Side-chain replacements in a minibinder for 7,8-dihydroneopterin aldolase

The starting design is an 87-residue minibinder that lays its beta strands and their connecting loops against 7,8-dihydroneopterin aldolase, a folate pathway enzyme, here from Actinomycetota.

Target sequence, possibly one domain of the protein: MTNASHRDDRVELRGLRVMGLCGVLPEERARRQPFEIDVDVFVDLLRAGSTDELADTVDYGALCERIDALAGEEQYSLLEKFAARVAEVVLATPSVAAVTVNVRKLRPPVAQHLSTSGVRIHRTKS

Starting binder sequence: GISLDGISKLNLYAWPVDDFDDSIYAVLIEYILESEPKKKKSIYIEISREEALKLVKSVLDKAKKSGFEIEQYIEYNGDIQLSIKKQ

Computed backbone of the complex, before any changes:
Amino acid sequence: MTNASHRDDRVELRGLRVMGLCGVLPEERARRQPFEIDVDVFVDLLRAGSTDELADTVDYGALCERIDALAGEEQYSLLEKFAARVAEVVLATPSVAAVTVNVRKLRPPVAQHLSTSGVRIHRTKS
Amino acid sequence: GISLDGISKLNLYAWPVDDFDDSIYAVLIEYILESEPKKKKSIYIEISREEALKLVKSVLDKAKKSGFEIEQYIEYNGDIQLSIKKQ
């Protein structure tokens, strides 16, 4: 076995809702808004699947707590910056090879009928 | 209704799921238990506008009767933000 099996393995977060300060409008700077965050944490899951040990995988509960804390502690002008900071938090875990982050503003302040405004980024550990 | 027993801090955020049809509200409740003061917990539900407004009122009324401080109450474009903290 010499191929890169399991390179698509990931821990998935879907629909993590956080209240954050993100935007350039005065009301966005002064008032928290609801965001929805999806995360794909690319990590080899073969060992965890064999050992059944939490230490062999990424603790998604702890990750949710760190992302929620990040949203509560920081303020951003752009969704791109918010997503990049989430990606940095995830990539801080040594076992993680890559991350995909999607951050969606659930109440975009536009006149049109728009459900969400969001960004999706992908980052690899360099 | 929500009980405030054992809670030291609670944030309630409510907003219409659709800007042009406010019949359903999203409600996100964040709270901290006295027994676990360093861990913020959350609940997300989608309920009718009537139920959401009743929930907001219920939390406000209970906070006033139970010695909680109202740290924040904001209504903006149908959004409601309520923060309470045990004194």
């Amino acid at each position: 076995m010499t191929n890169a099996s399991h390179r698509d393995d990931r821990v998935e977060l879907r629909g993590l809702r956080v209240m954050g300060l993100c935007g350039v409008l005065p009301e966005e700077r002064a008032r928290r808004q609801p965001f929805e965050i999806d995360v794909d944490v690319f990590v080899d899951l073969l060992r965890a699947g064999s050992t059944d040990e939490l230490a062999d995988t990424v603790d998604y509960g702890a990750l949710c707590e760190r992302i929620d804390a990040l949203a509560g502690e920081e303020q951003y002008s752009l969704l791109e910056k918010f997503a990049a900071r989430v990606a940095e938090v995830v990539l801080a875990t040594p076992s993680v090879a890559a991350v995909t982050v999607n951050v969606r503003k659930l109440r975009p302040p536009v006149a049109q009928h728009l459900s969400t405004s969001g960004v999706r980024i992908h980052r690899t550990k360099s | 209704g929500i009980s405030l027993d054992g809670i030291s801090k609670l944030n309630l955020y409510a907003w219409p799921v659709d800007d042009f049809d406010d019949s359903i509200y999203a409600v996100l409740i964040e709270y901290i238990l006295e027994s676990e003061p360093k861990k913020k917990k959350s609940i997300y539900i989608e309920i009718s506008r009537e139920e959401a407004l009743k929930l907001v009122k219920s939390v406000l009324d209970k906070a006033k009767k139970s010695g909680f401080e109202i740290e924040q109450y904001i209504e903006y474009n149908g959004d409601i933000q309520l923060s309470i903290k045990k004194q």

All structures and binding changes here are a model's predictions for each variant, not measurements.

On the binder's first two strands, Tyr13 and Leu28 rest on target Met19, Trp15 lies against target Pro34 and Arg107, and Pro16 also meets Arg107. That arginine forms salt bridges with binder Asp19 and Asp79 and a hydrogen bond with the backbone of binder Asn77. Binder Tyr76, Asp79 and Gln81 gather around target Arg31. Elsewhere, binder Phe20 touches target Gln112 and His113, binder Tyr44 leans on target Arg17, and binder Lys39 and Lys40 pair with target Glu65 and Asp68, respectively.

Each mutant is made from the best design so far, called the template, and is compared with it.

1. The first replacement is Pro16 to Trp, in the binder's first strand, where the proline lies against target Arg107. It is predicted to diminish binding, so proline stays. Tryptophan touches the same arginine, and the contacts alone do not explain the loss. Proline restricts the backbone, which may help shape this stretch in a way that a larger ring cannot.

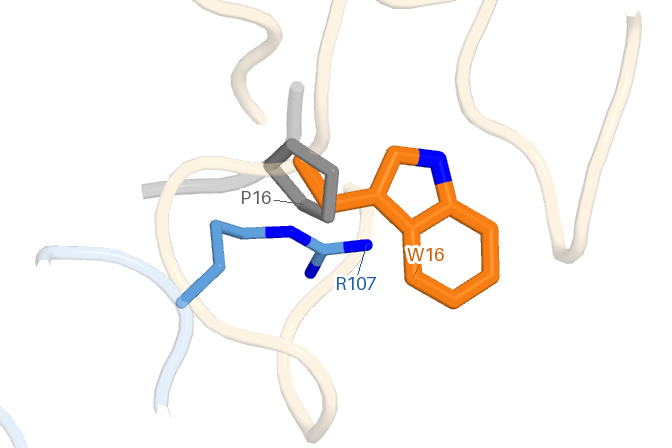
Binder Pro16 to Trp beside target Arg107, with the old side chain in gray, the new one in orange and the target residue in blue. Dashes in these pictures mark polar contacts in a single prediction; a bond that most other predictions lack is treated as absent in the text.

2. Binder Tyr44, on the third strand, rests on target Arg17. With Tyr44 to Trp, predicted binding is about the same, and the template stands. The new ring still meets Arg17. Binder Ile74 gains contact with target Arg31, while binder Pro16 and Asn77 lose their hold on target Arg107. These shifts may offset one another, and the extra aromatic surface brings no evident benefit.

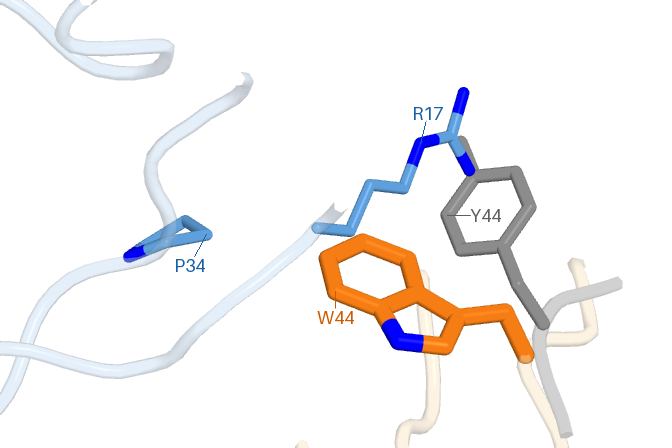
Binder Tyr44 to Trp, shown with target Arg17 and Pro34.

3. Gln81 to Asn shortens a side chain on the binder's fifth strand that touches target Arg31 and hydrogen-bonds to the backbone of target Arg32. By the model, this mutant is more likely to bind, and it becomes the template. Asparagine keeps the hydrogen bond but gives up the packing against Arg31, which binder Ile74 now touches. With one methylene fewer, the amide probably makes the same bond with less flexibility to lose, and it may let its neighbors settle closer.

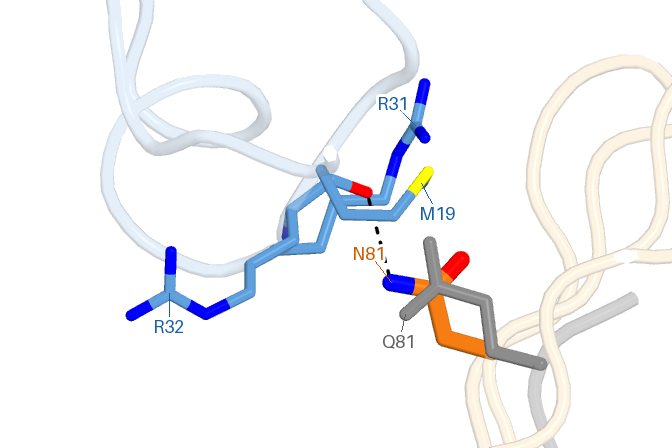
Binder Gln81 to Asn among target Met19, Arg31 and Arg32.

4. On the binder's second strand, Glu30 sits near another negative charge, target Asp68. The replacement Glu30 to Phe is predicted to diminish binding and is dropped. The ring only grazes target Arg17, Met19 and Asp68. Binder Leu28 picks up target Arg17, but the template's contacts from binder Tyr13 to target Arg32 and from binder Trp15 to target Met19 disappear. Any relief of charge repulsion seems outweighed by a bulky nonpolar group that finds no snug seat and unsettles nearby packing.

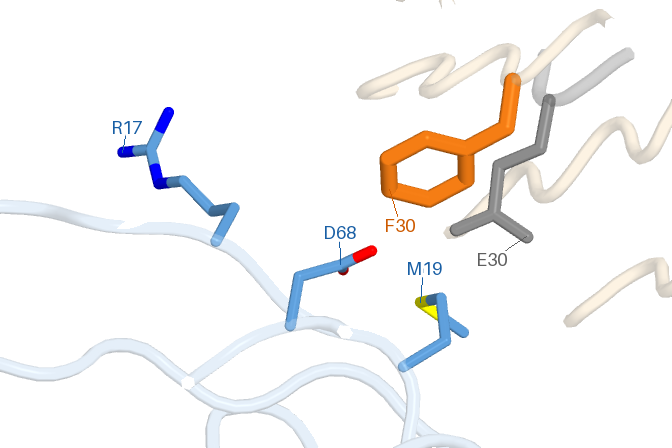
Binder Glu30 to Phe with target Arg17, Met19 and Asp68.

5. Glu71 to Pro alters a residue on the binder's fourth strand that has no lasting contact with the target. The model makes this mutant far less likely to bind, and glutamate is retained. Proline makes no lasting contact either, but farther along the strand, binder Ile74 loses target Arg31 and binder Tyr76 loses both target Glu27 and Arg31. Proline lacks the backbone amide hydrogen used in strand pairing, so it probably distorts the strand that presents these side chains.

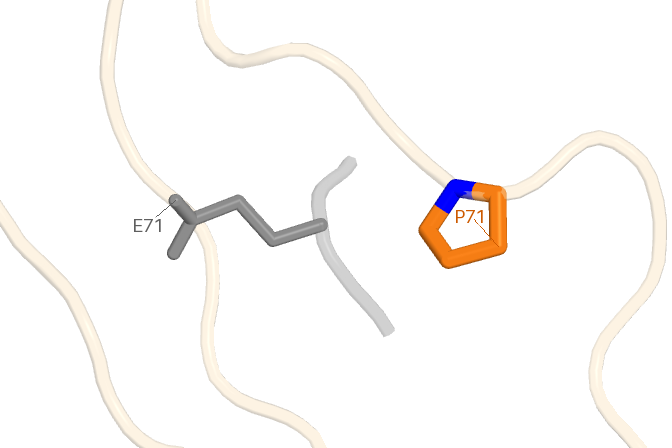
Binder Glu71 to Pro, with the old binder laid onto the new pose and no target residue near enough to draw.

6. Binder Asn81 hydrogen-bonds to the backbone of target Arg32, and this mutant changes Asn81 to Tyr. Predicted binding diminishes, so the template keeps asparagine. Tyrosine spreads over target Met19, Arg31 and Arg32 without making that bond. Binder Asn11 reaches target Met19, and binder Tyr13 reaches target Gln33 and Pro34. Meanwhile, binder Trp15, Tyr76 and Asn77 part from target Met19, Glu27 and Arg107, respectively. The large ring appears to rearrange the interface, adding packing that does not repay what it displaces.

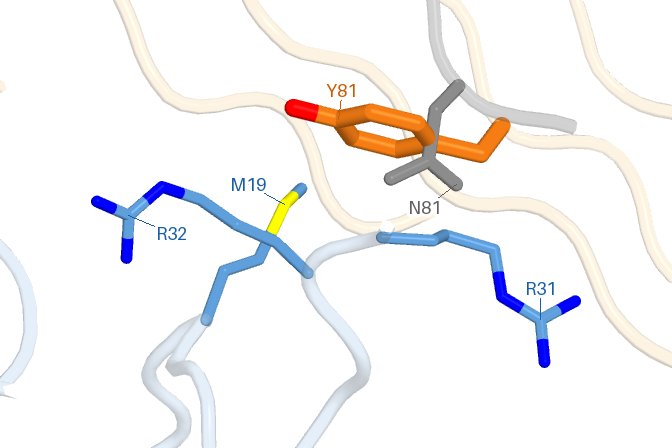
Binder Asn81 to Tyr among target Met19, Arg31 and Arg32.

7. Asn77 to Tyr falls in the loop between the binder's fourth and fifth strands, where the residue's backbone hydrogen-bonds to target Arg107. This mutant is less likely to bind, by the model, and is set aside. The backbone bond survives, and the ring finds no new partner, while binder Tyr13 slips off target Arg32. The cause is uncertain, but asparagine readily adopts turn conformations that tyrosine may suit less well.

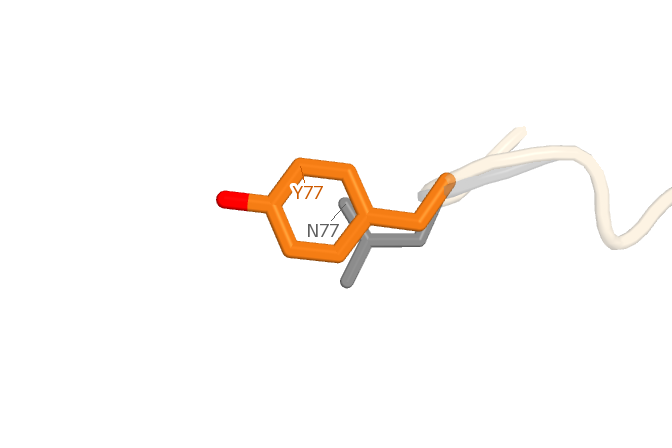
Binder Asn77 to Tyr, with no target residue close enough to be shown.

8. In the loop after the binder's first strand, Asp19 forms a salt bridge with target Arg107. Changing Asp19 to Asn is predicted to boost binding, and the replacement is carried forward. Asparagine hydrogen-bonds to Arg107 and to the backbone of target Leu106, Leu114 and Ser115. Binder Trp15 also gains target Arg17, and binder Phe20 gains target Leu114. A neutral polar group probably fits here better than a carboxylate, which is costly to strip of water and cannot donate hydrogen bonds to backbone carbonyls.

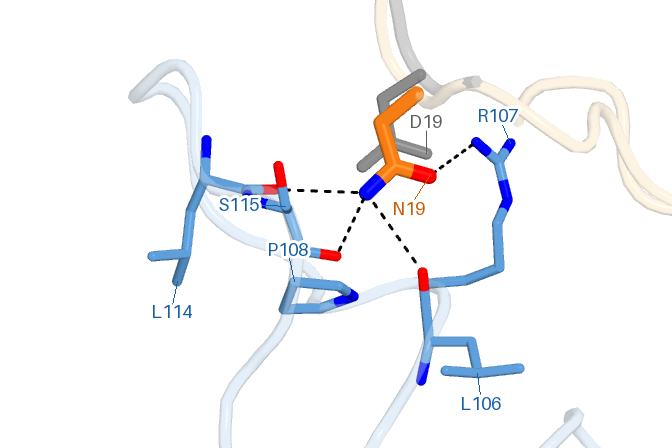
Binder Asp19 to Asn with target Leu106, Arg107, Pro108, Leu114 and Ser115.

9. Next in that binder loop, Phe20 lies against target His113 and Leu114. Phe20 to Ser leaves predicted binding essentially unchanged, and the template is kept. Serine makes only a glancing contact with His113. Since removing the ring costs so little, its packing probably contributes less than its size suggests.

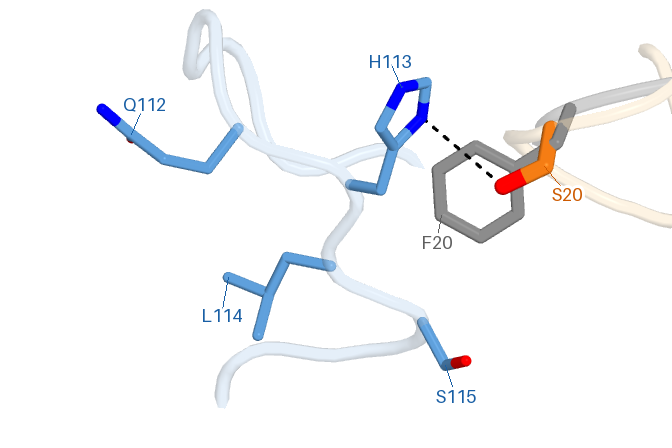
Binder Phe20 to Ser beside target Gln112, His113, Leu114 and Ser115.

10. Leu28 to Met changes a residue on the binder's second strand that rests on target Met19. The model rates this mutant more likely to bind, making it the new template. Methionine keeps the Met19 contact and extends to target Arg17, which binder Trp15 no longer touches. Its longer, unbranched chain can plausibly follow a surface formed by the target's methionine and the hydrocarbon part of the arginine better than leucine can.

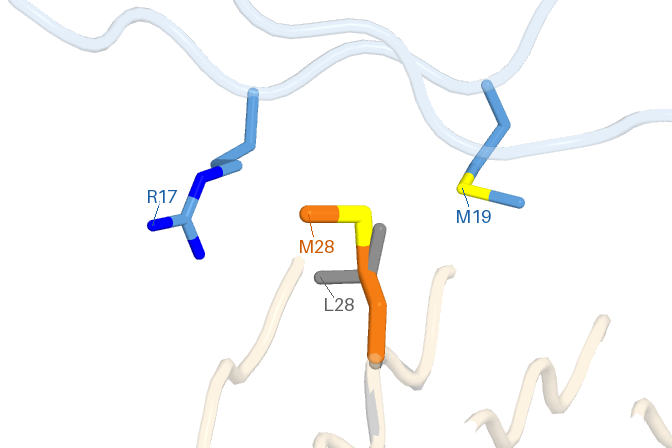
Binder Leu28 to Met with target Arg17 and Met19.

11. Binder Asn19 hydrogen-bonds to target Arg107 and the backbone of target Leu106, Leu114 and Ser115. After Asn19 to Ser, the design is about as likely to bind, by the model, and asparagine stays. Serine retains only the bond to Arg107, so the backbone bonds appear dispensable. What serine and asparagine share is polarity without charge, which suggests that the gain over aspartate comes mainly from removing the negative charge.

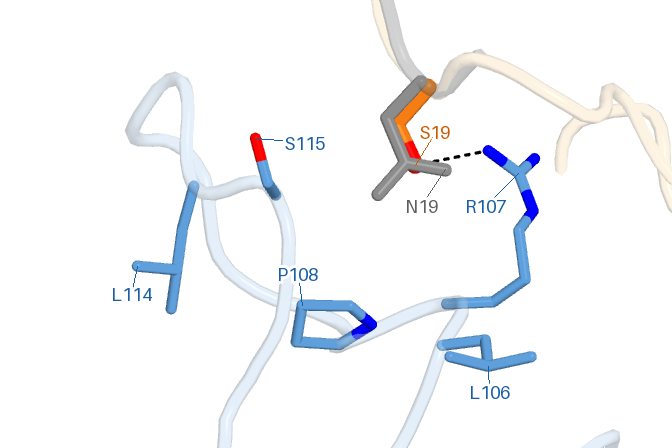
Binder Asn19 to Ser with target Leu106, Arg107, Pro108, Leu114 and Ser115.

12. Phe20 to Ala puts a methyl group in place of the binder side chain that touches target His113 and Leu114. Predicted binding holds steady, and the template does not change. Alanine just brushes His113. It behaves as serine does, so a small residue seems acceptable here whether or not it is polar.

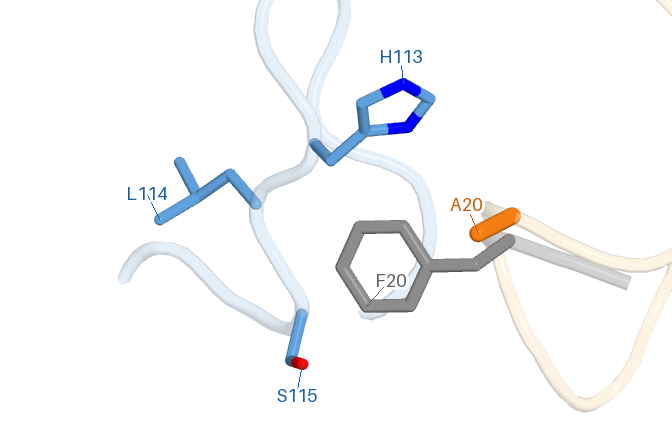
Binder Phe20 to Ala beside target His113, Leu114 and Ser115.

13. In the current template, binder Tyr44 hydrogen-bonds to target Arg17. The replacement Tyr44 to Asn makes little difference to predicted binding and is not adopted. Asparagine scarcely reaches Arg17, but binder Trp15 regains that residue and binder Phe20 adds target Gln112. Those contacts may compensate, or position 44 may simply matter little, as the tryptophan mutant also suggests.

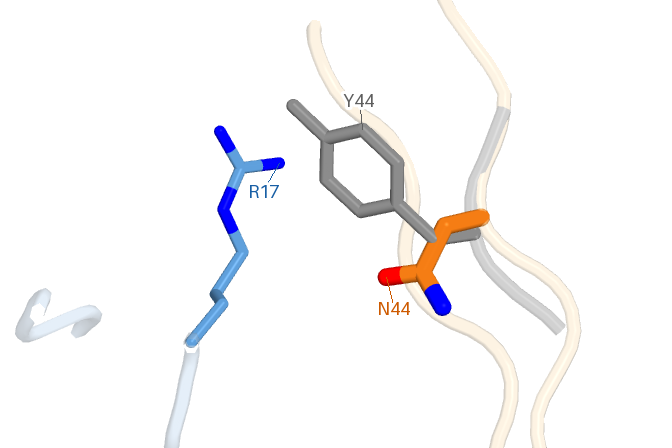
Binder Tyr44 to Asn next to target Arg17.

14. Phe20 to Leu exchanges the binder's aromatic contact with target His113 and Leu114 for a branched aliphatic side chain. The model finds binding about equally likely, so phenylalanine remains. Leucine lies against His113 but loses Leu114. With serine, alanine and leucine all tolerated, this patch appears to select weakly for side-chain size or shape.

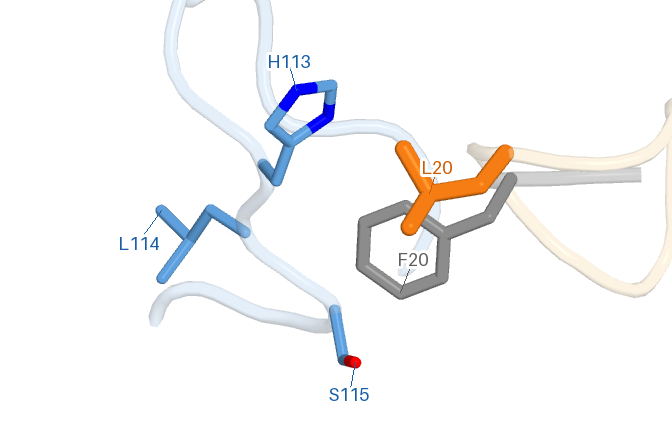
Binder Phe20 to Leu with target His113, Leu114 and Ser115.

15. On the binder's fourth strand, Tyr76 sits against target Glu27 and Arg31 and hydrogen-bonds to Glu27. Tyr76 to Phe, which removes the hydroxyl, is predicted to leave binding much as it is, and tyrosine stays. The ring keeps both packing contacts without the hydrogen bond. That bond probably adds little, perhaps because water can satisfy the glutamate equally well.

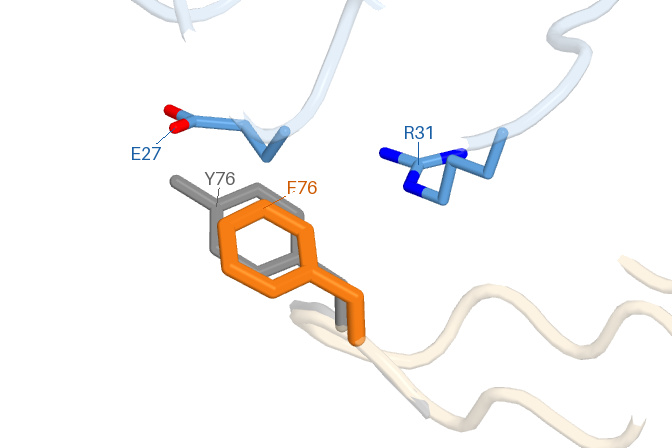
Binder Tyr76 to Phe with target Glu27 and Arg31.

16. Ser35 to Asp adds a negative charge at a binder loop position with no consistent target contact. Predicted binding is about the same, and the template is retained. Aspartate likewise finds no partner on the target, and the loop presumably accommodates it without disturbing the interface.

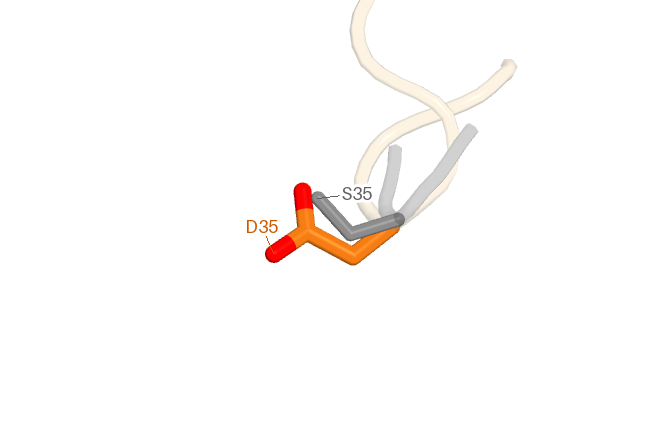
Binder Ser35 to Asp, with no target residue near enough to appear.

The best design overall is mutant 10, which carries Gln81 to Asn, Asp19 to Asn and Leu28 to Met. By the model, it is far more likely to bind than the starting design, and its interface is predicted with confidence.

Final binder sequence: GISLDGISKLNLYAWPVDNFDDSIYAVMIEYILESEPKKKKSIYIEISREEALKLVKSVLDKAKKSGFEIEQYIEYNGDINLSIKKQ

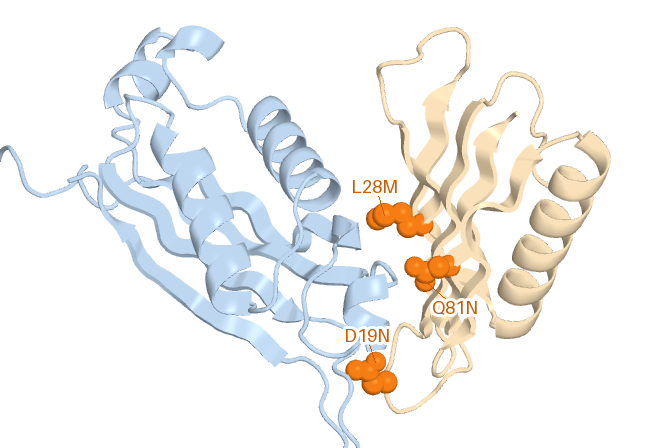
The whole final complex, with the target in pale blue, the binder in pale orange and the side chains that differ from the start as orange spheres.

The predictions favor a binder that covers target Met19 and engages target Arg17, Arg31 and Arg107. Binder Tyr13, Trp15 and Met28 cover the methionine, with a flexible nonpolar chain at position 28 also reaching Arg17. Binder Ile74 and Tyr76 lie against Arg31, binder Trp15, Pro16, Asn19 and the Asn77 backbone surround Arg107, and binder Asp79 bridges these two arginines. Positions 13, 15, 74 and 79 are never varied, so their roles are inferred from contacts alone.

Near the target's loop backbones, the model prefers compact, neutral, polar side chains: asparagine or serine at binder position 19, and asparagine at 81. Either tyrosine or phenylalanine serves at 76, while 20, 35 and 44 tolerate the replacements tried. The predictions argue against a negative charge at 19, even one that makes a salt bridge, against the bulky aromatics tried at 16, 30, 77 and 81, and most strongly against proline at 71, in the strand that presents side chains to target Glu27 and Arg31.